The target is the bacterial head decoration protein: MGYAPDFSKQAEYFPVDLIGGDFPLKTESITLEAKQNLKRGAVLGKKTESGKYVLSAKLAGDDKPIADGSEKPTRILAEDIDATNGDTVTVAYKTGSFYFGGISFGKGHSIESLKVDFDTQPRSIFIEG

The starting antibody Fv, numbered sequentially along each chain: VH: QVQLQESGPGLVKPSETLSLTCTVSGFSISSAWVHWVRQAPGKGLEWLGVIKPGEYEDYNTPFTSRLTISVDTSKNQFSLKLSSVTAADTAVYYCARSVRLALAHWGQGTLVTVSS VL: EIVLTQSPDFQSVTPKEKVTITCRASQSVLRQLHWYQQKPDQSPKLLIKHATTLESGIPSRFSGSGSGTDFTLTINSLEAEDAATYYCQQHLSEVSTFGQGTKLEIK

Structure prediction before any mutation:
């Protein structure tokens, strides 16, 4: 049975709060690779060779495995960034607790796999929810 | 009902250790993030540090050598000890519980005067 | 250390009017800025969290806006009970800091 949304209640149910807990935040400056337009909360992986960040995904558009290092999630994008036309320096969270409804990620990841991936790293990113 | 209440001596002599407790109720002490904040007379708020039992603690930079924040879960108490106090440490001291990093619940505060 | 500078330090205001208080951060705090109200001889009370989110139980005449370095607390149709000192706080860095405060008096 579908539930018909009330627009006023629906607006109240769509907070854009990415922060899901009290673990202290730490940020760092990163380079987001060109040809991306990402929202705050995007899960990022770092390409090993270039050191640049992209939306983390396990599978490319043609479903081949990604193995350039960016398949490993490592950061959460802290601001909306339009890098369509060039590499862009921006800010990403290195630590914190983040609400699952506020994150986004590339093909092949899931909330469940991201929780495992972050838990196996010596770091302090926690997905809440 | 979430409650925090500070207690301790109101007067401390210079060079001695200021010792305060924060007694809490209405939430799980083991899952809580509790901060200490102080306010010198006529001045603004100054963050001192934070503790999460068994997981995390950190202190504002000027206080790292003098300040200890601890917890006793069996007594539902957080504690603050500030060593080698001077008149500059005279303030109202608050404990506060954060929710998503905002200080949502505050104790009533307790004034500590450092005087000989 | 991230310094928060509030403006004005003091303001005498008339009931029913709109009041704005600003908080400027020395570097971006993203949206990790919170507003508190402190009445004389009372502890601070959380009003606005994460720049814009009204805390439960706070009257809707209070609102927050901004991100990055420039933030505003707005009180629409001010009431006598709003006489207080208002503080902003950031907790983006490992060390949290507060603004110096803005005292409002109702005239």

All structures and outcomes here are predictions, with no measurements behind them.

What is your call on heavy L101K: keep, cut, or indifferent? Cut; predicted binding is far worse. In CDR-H3, heavy L101 rests against target D22 and L25 and makes a backbone hydrogen bond with D22. Lysine yields no reliable bound structure, perhaps because burying a charge beside target L25 costs more than the nearby aspartate can repay.

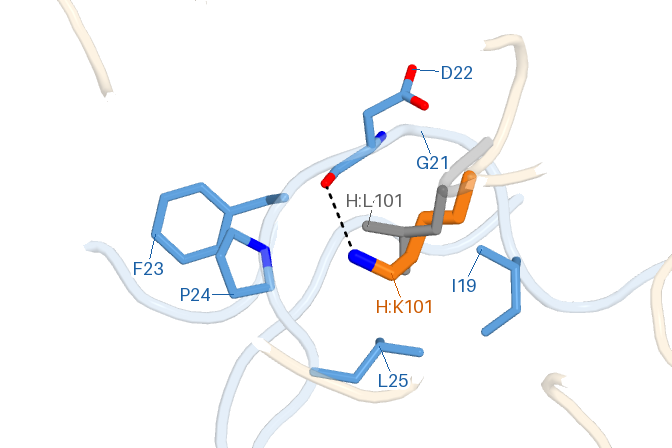
Heavy L101K near target I19, D22 and L25, with the old side chain gray, the new one orange and target residues blue. Only one of the repeated predictions is pictured each time, with dashes for its possible hydrogen bonds; the text counts only contacts that most of the models share.

Would heavy D58N make a stronger or a weaker candidate? Stronger, by prediction, and it becomes the baseline. Neither aspartate nor asparagine at this CDR-H2 position keeps a consistent contact with the target. The substitution removes a negative charge with little change in shape, but the contacts do not explain the gain.

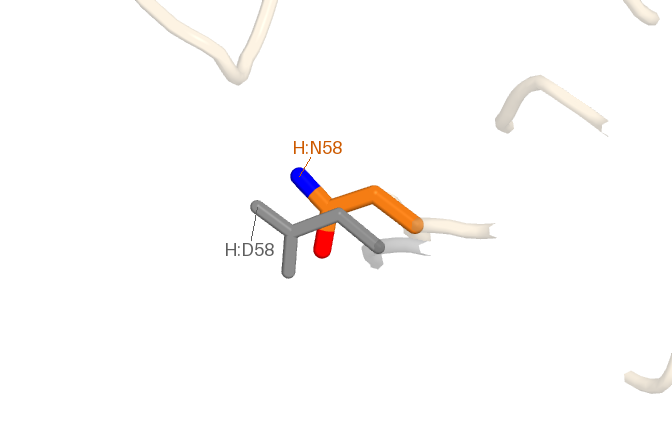
Heavy D58N, with no target residue near enough to draw.

Can heavy W33K out-bind the baseline? No, it is predicted to fall far short. Heavy W33, in CDR-H1, lies against target D22, F23 and P24, whereas the lysine variant cannot be placed with confidence. A thin, charged chain is probably a poor replacement for a broad ring against phenylalanine and proline.

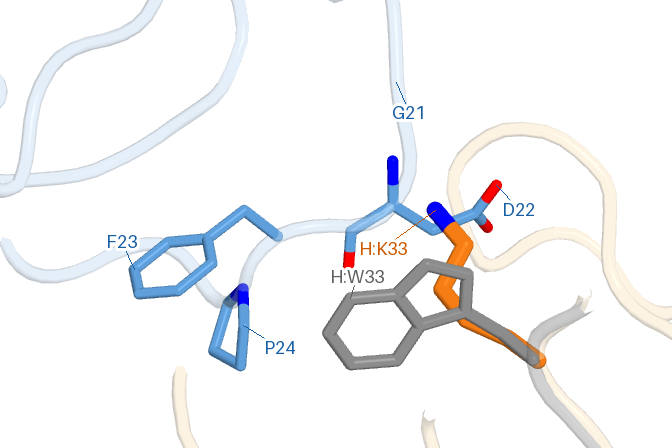
Heavy W33K overlaid on the baseline pose, beside target D22, F23 and P24.

Does heavy L101S sacrifice binding strength? Yes, the predicted loss is large. The leucine's contacts with target D22 and L25 give way to an uncertain binding mode. Serine could still offer the backbone hydrogen bond, which suggests that the nonpolar side chain matters in itself.

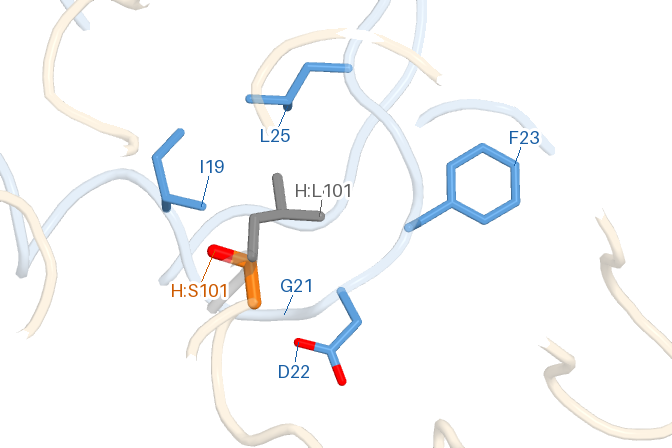
Heavy L101S beside target I19, D22 and L25.

Suppose a colleague thinks heavy W33A binds more poorly than the baseline: would you agree? The prediction does, by a wide margin. Alanine removes the ring that covers target D22, F23 and P24, and no convincing complex emerges. Since alanine adds no charge, loss of the ring is the likely problem it shares with lysine.

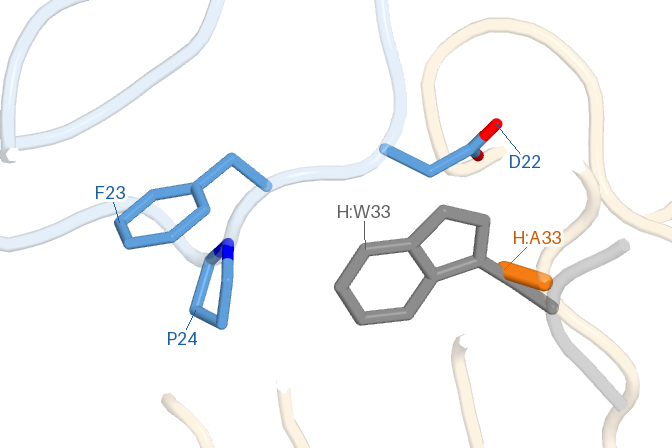
Heavy W33A beside target D22, F23 and P24.

A quick question: does heavy L101I improve binding? No, predicted binding stays about the same, and leucine remains. Isoleucine keeps the backbone hydrogen bond to target D22 and the packing against D22 and L25, and also reaches target I19. A nonpolar side chain of equal size apparently serves as well.

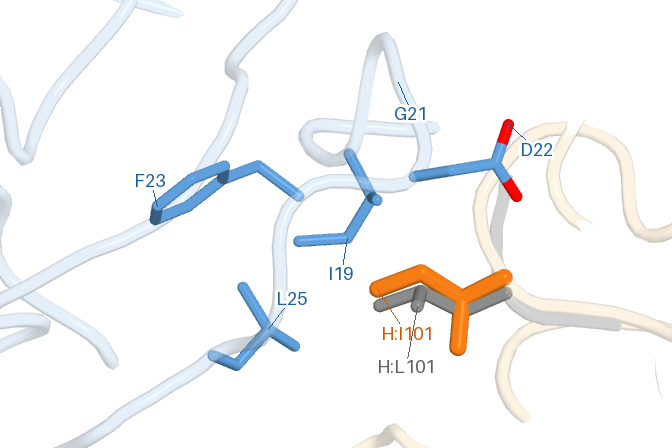
Heavy L101I beside target I19, D22 and L25.

Keep, cut, or indifferent: where would you put heavy R100S? Cut; computed binding worsens sharply. This CDR-H3 arginine lies along target I19 and G20, hydrogen-bonds to the I19 backbone, and makes a backbone hydrogen bond with target D22. Serine gives no dependable pose, plausibly because it is too short to span that loop.

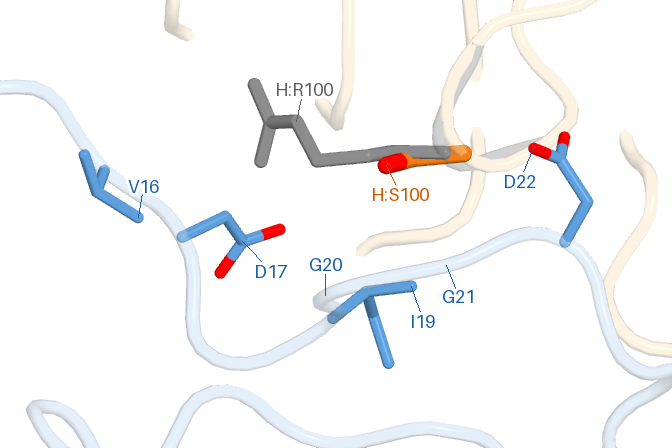
Heavy R100S overlaid on the baseline pose, beside target D17, I19, G20 and D22.

Is light R31Q a stronger or a weaker candidate? Stronger, the prediction suggests, and it joins heavy D58N in the baseline. In CDR-L1, light R31 presses against target R40, bringing two positive charges together. Neutral glutamine keeps the packing and hydrogen-bonds to R40. That exchange seems to outweigh a lost contact between light L30 and target A78.

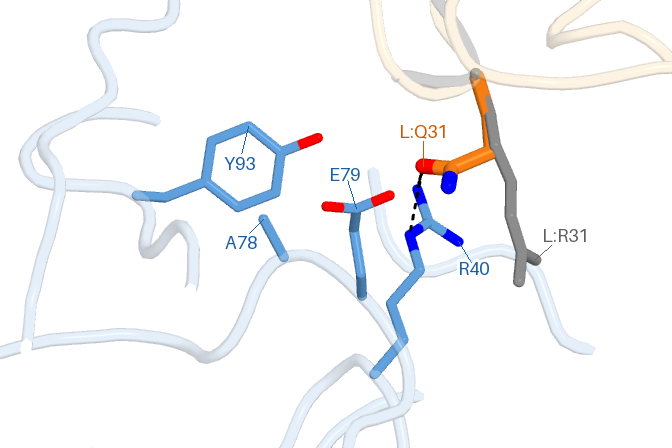
Light R31Q beside target R40, A78, E79 and Y93.

Can heavy S98I bind more tightly than this baseline? No, its modelled binding is far weaker. The CDR-H3 serine hydrogen-bonds to target D22, while isoleucine merely sits against it. Depriving a carboxylate of its polar partner probably costs more than is gained when heavy L101 and light H50 pick up contacts with target I19.

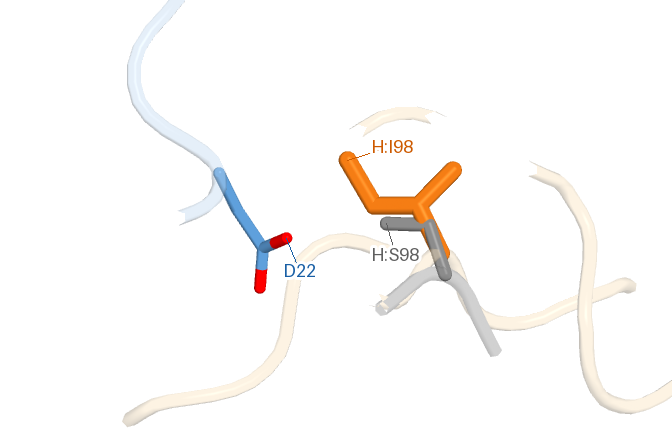
Heavy S98I beside target D22.

Does light H50L give up binding strength? Yes, a great deal, according to the prediction. Light H50, in CDR-L2, touches target D17 and hydrogen-bonds to it. Leucine's side chain cannot make that bond, which may be why the variant has no well-defined placement.

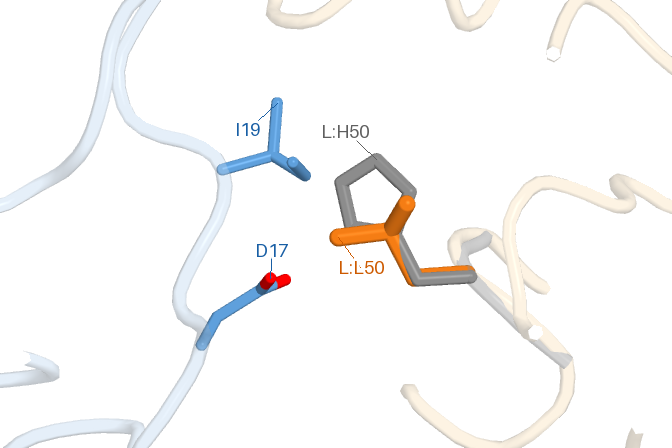
Light H50L overlaid on the baseline pose, beside target D17 and I19.

Is it true, as a colleague might claim, that light L30H binds more poorly than the baseline? Yes, it is expected to bind much more poorly. This CDR-L1 leucine leans on Y93 in a target strand, and with histidine the complex becomes uncertain. A rigid, more polar ring may fit that surface less well.

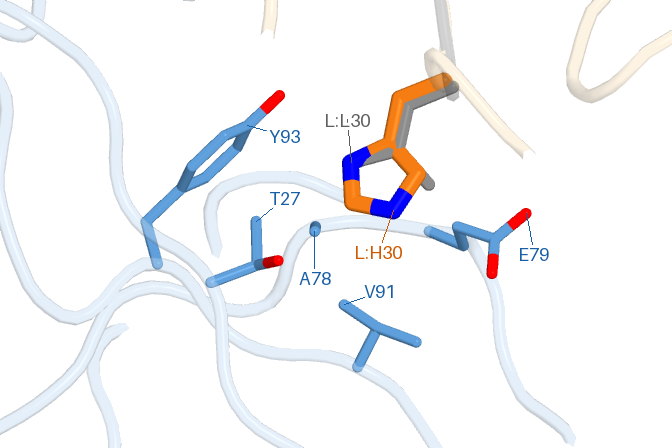
Light L30H overlaid on the baseline pose, beside target A78, E79 and Y93.

Briefly, does heavy E55V help binding? No, predicted binding drops steeply. Heavy E55, in CDR-H2, only grazes target F23, yet valine leaves no trustworthy pose. So faint a contact does not explain the loss, though the charge or the loop's shape may matter.

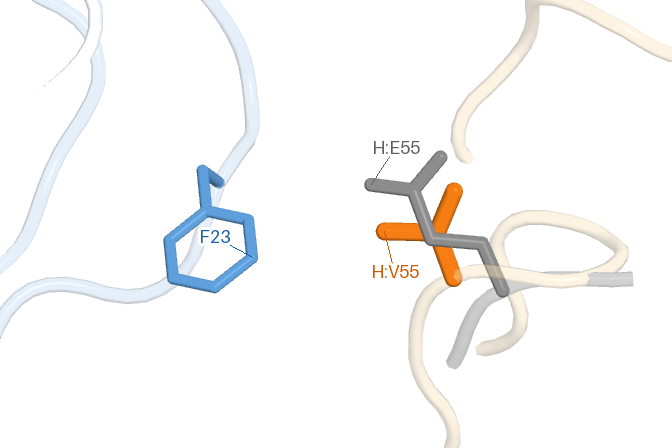
Heavy E55V overlaid on the baseline pose, beside target F23.

How would you call light Q32I: keep, cut, or indifferent? Keep; predicted binding improves, and the substitution enters the baseline. Both side chains at this CDR-L1 position meet target I19 and L25, but isoleucine is presumably the better match for those nonpolar partners. Heavy L101 and light H50 also gain contact with target I19.

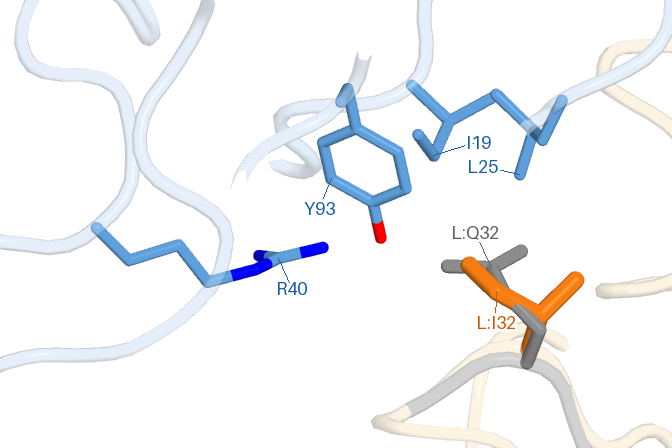
Light Q32I beside target I19, L25, R40 and Y93.

Would heavy L101V be a stronger or a weaker candidate? Weaker, as modelled. Valine retains the backbone hydrogen bond to target D22 but loses leucine's packing against I19, D22 and L25. One carbon smaller, it seems unable to fill the space, and a hydrogen bond gained between light H50 and target D17 does not compensate.

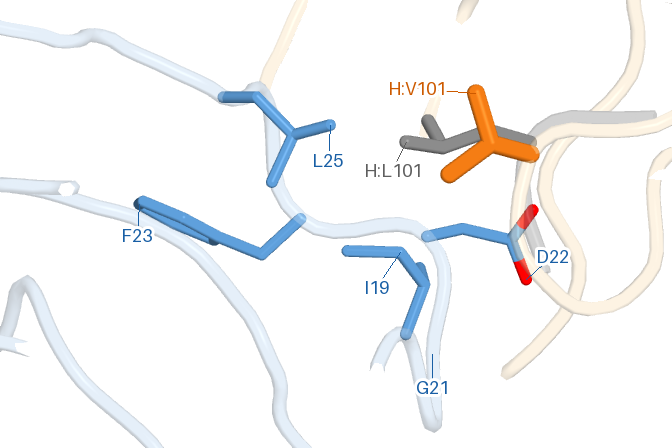
Heavy L101V beside target I19, D22 and L25.

Can light Q31R out-bind the baseline? No, the prediction is a tie, so glutamine stays. Light Q31 now hydrogen-bonds to target R40 and E79; arginine gives up those bonds and again sets its charge against R40. The contacts do not explain the tie. With light I32 now present, glutamine's earlier advantage may depend on its neighbours.

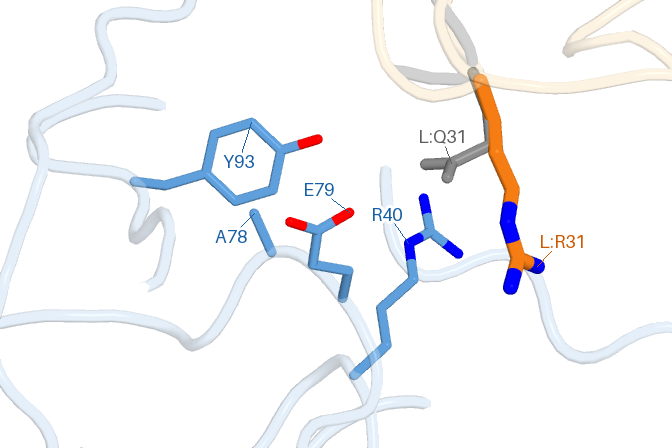
Light Q31R beside target R40, A78, E79 and Y93.

Does heavy L101M cost binding strength? Yes, computed binding is weaker. Like leucine, methionine meets target I19, D22 and L25 and makes the backbone hydrogen bond, while light L30 regains contact with target A78. The contacts offer no clear cause, though a more flexible side chain may be costlier to hold in place.

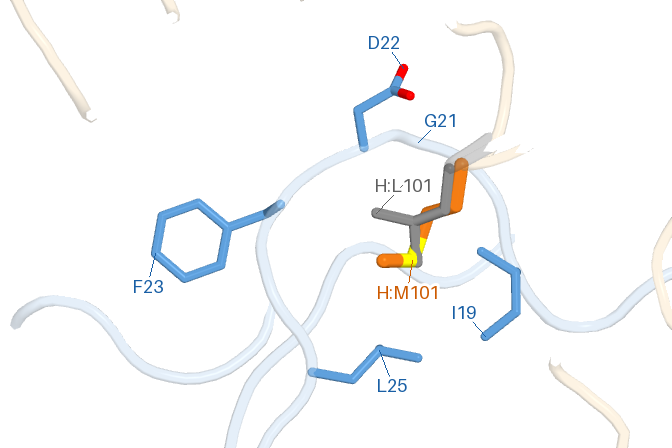
Heavy L101M beside target I19, D22 and L25.

The best variant of the series carries heavy D58N, light R31Q and light Q32I. It has a confidently modelled interface and is predicted to bind far better than the start.

Its sequence: VH: QVQLQESGPGLVKPSETLSLTCTVSGFSISSAWVHWVRQAPGKGLEWLGVIKPGEYENYNTPFTSRLTISVDTSKNQFSLKLSSVTAADTAVYYCARSVRLALAHWGQGTLVTVSS VL: EIVLTQSPDFQSVTPKEKVTITCRASQSVLQILHWYQQKPDQSPKLLIKHATTLESGIPSRFSGSGSGTDFTLTINSLEAEDAATYYCQQHLSEVSTFGQGTKLEIK

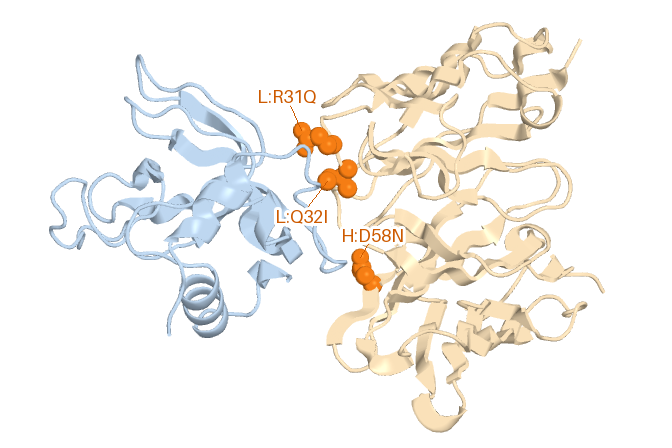
The whole final complex, with the target pale blue, the binder pale orange, and heavy N58, light Q31 and light I32 as orange spheres.

Against this target, the predictions favor well-fitted nonpolar side chains: tryptophan at heavy 33 over target F23 and P24, leucine or isoleucine at heavy 101 and isoleucine at light 32 against target I19 and L25, and leucine at light 30 beside target Y93. Heavy Y56 on target P24 and light L92 on target L25 extend this packing, though neither is varied.

They also favor polar partners for the target's charges. Heavy S98 and the backbone at heavy 100 and 101 hydrogen-bond to target D22. In the final model, salt bridges join heavy R100 to target D17, heavy E55 to target R123, and the untested light E94 to target K26. Light 50 prefers histidine to leucine, although it ends up against target I19, with light T53 bonding to target D17. Asparagine is favored over aspartate at heavy 58 for unclear reasons, and glutamine at light 31 matches or beats arginine beside target R40.

The predictions argue against removing the ring at heavy 33, shortening heavy R100 to serine, placing histidine at light 30, or making heavy E55, heavy S98 or light H50 aliphatic. At heavy 101, they disfavor side chains that are charged, smaller than leucine or more flexible.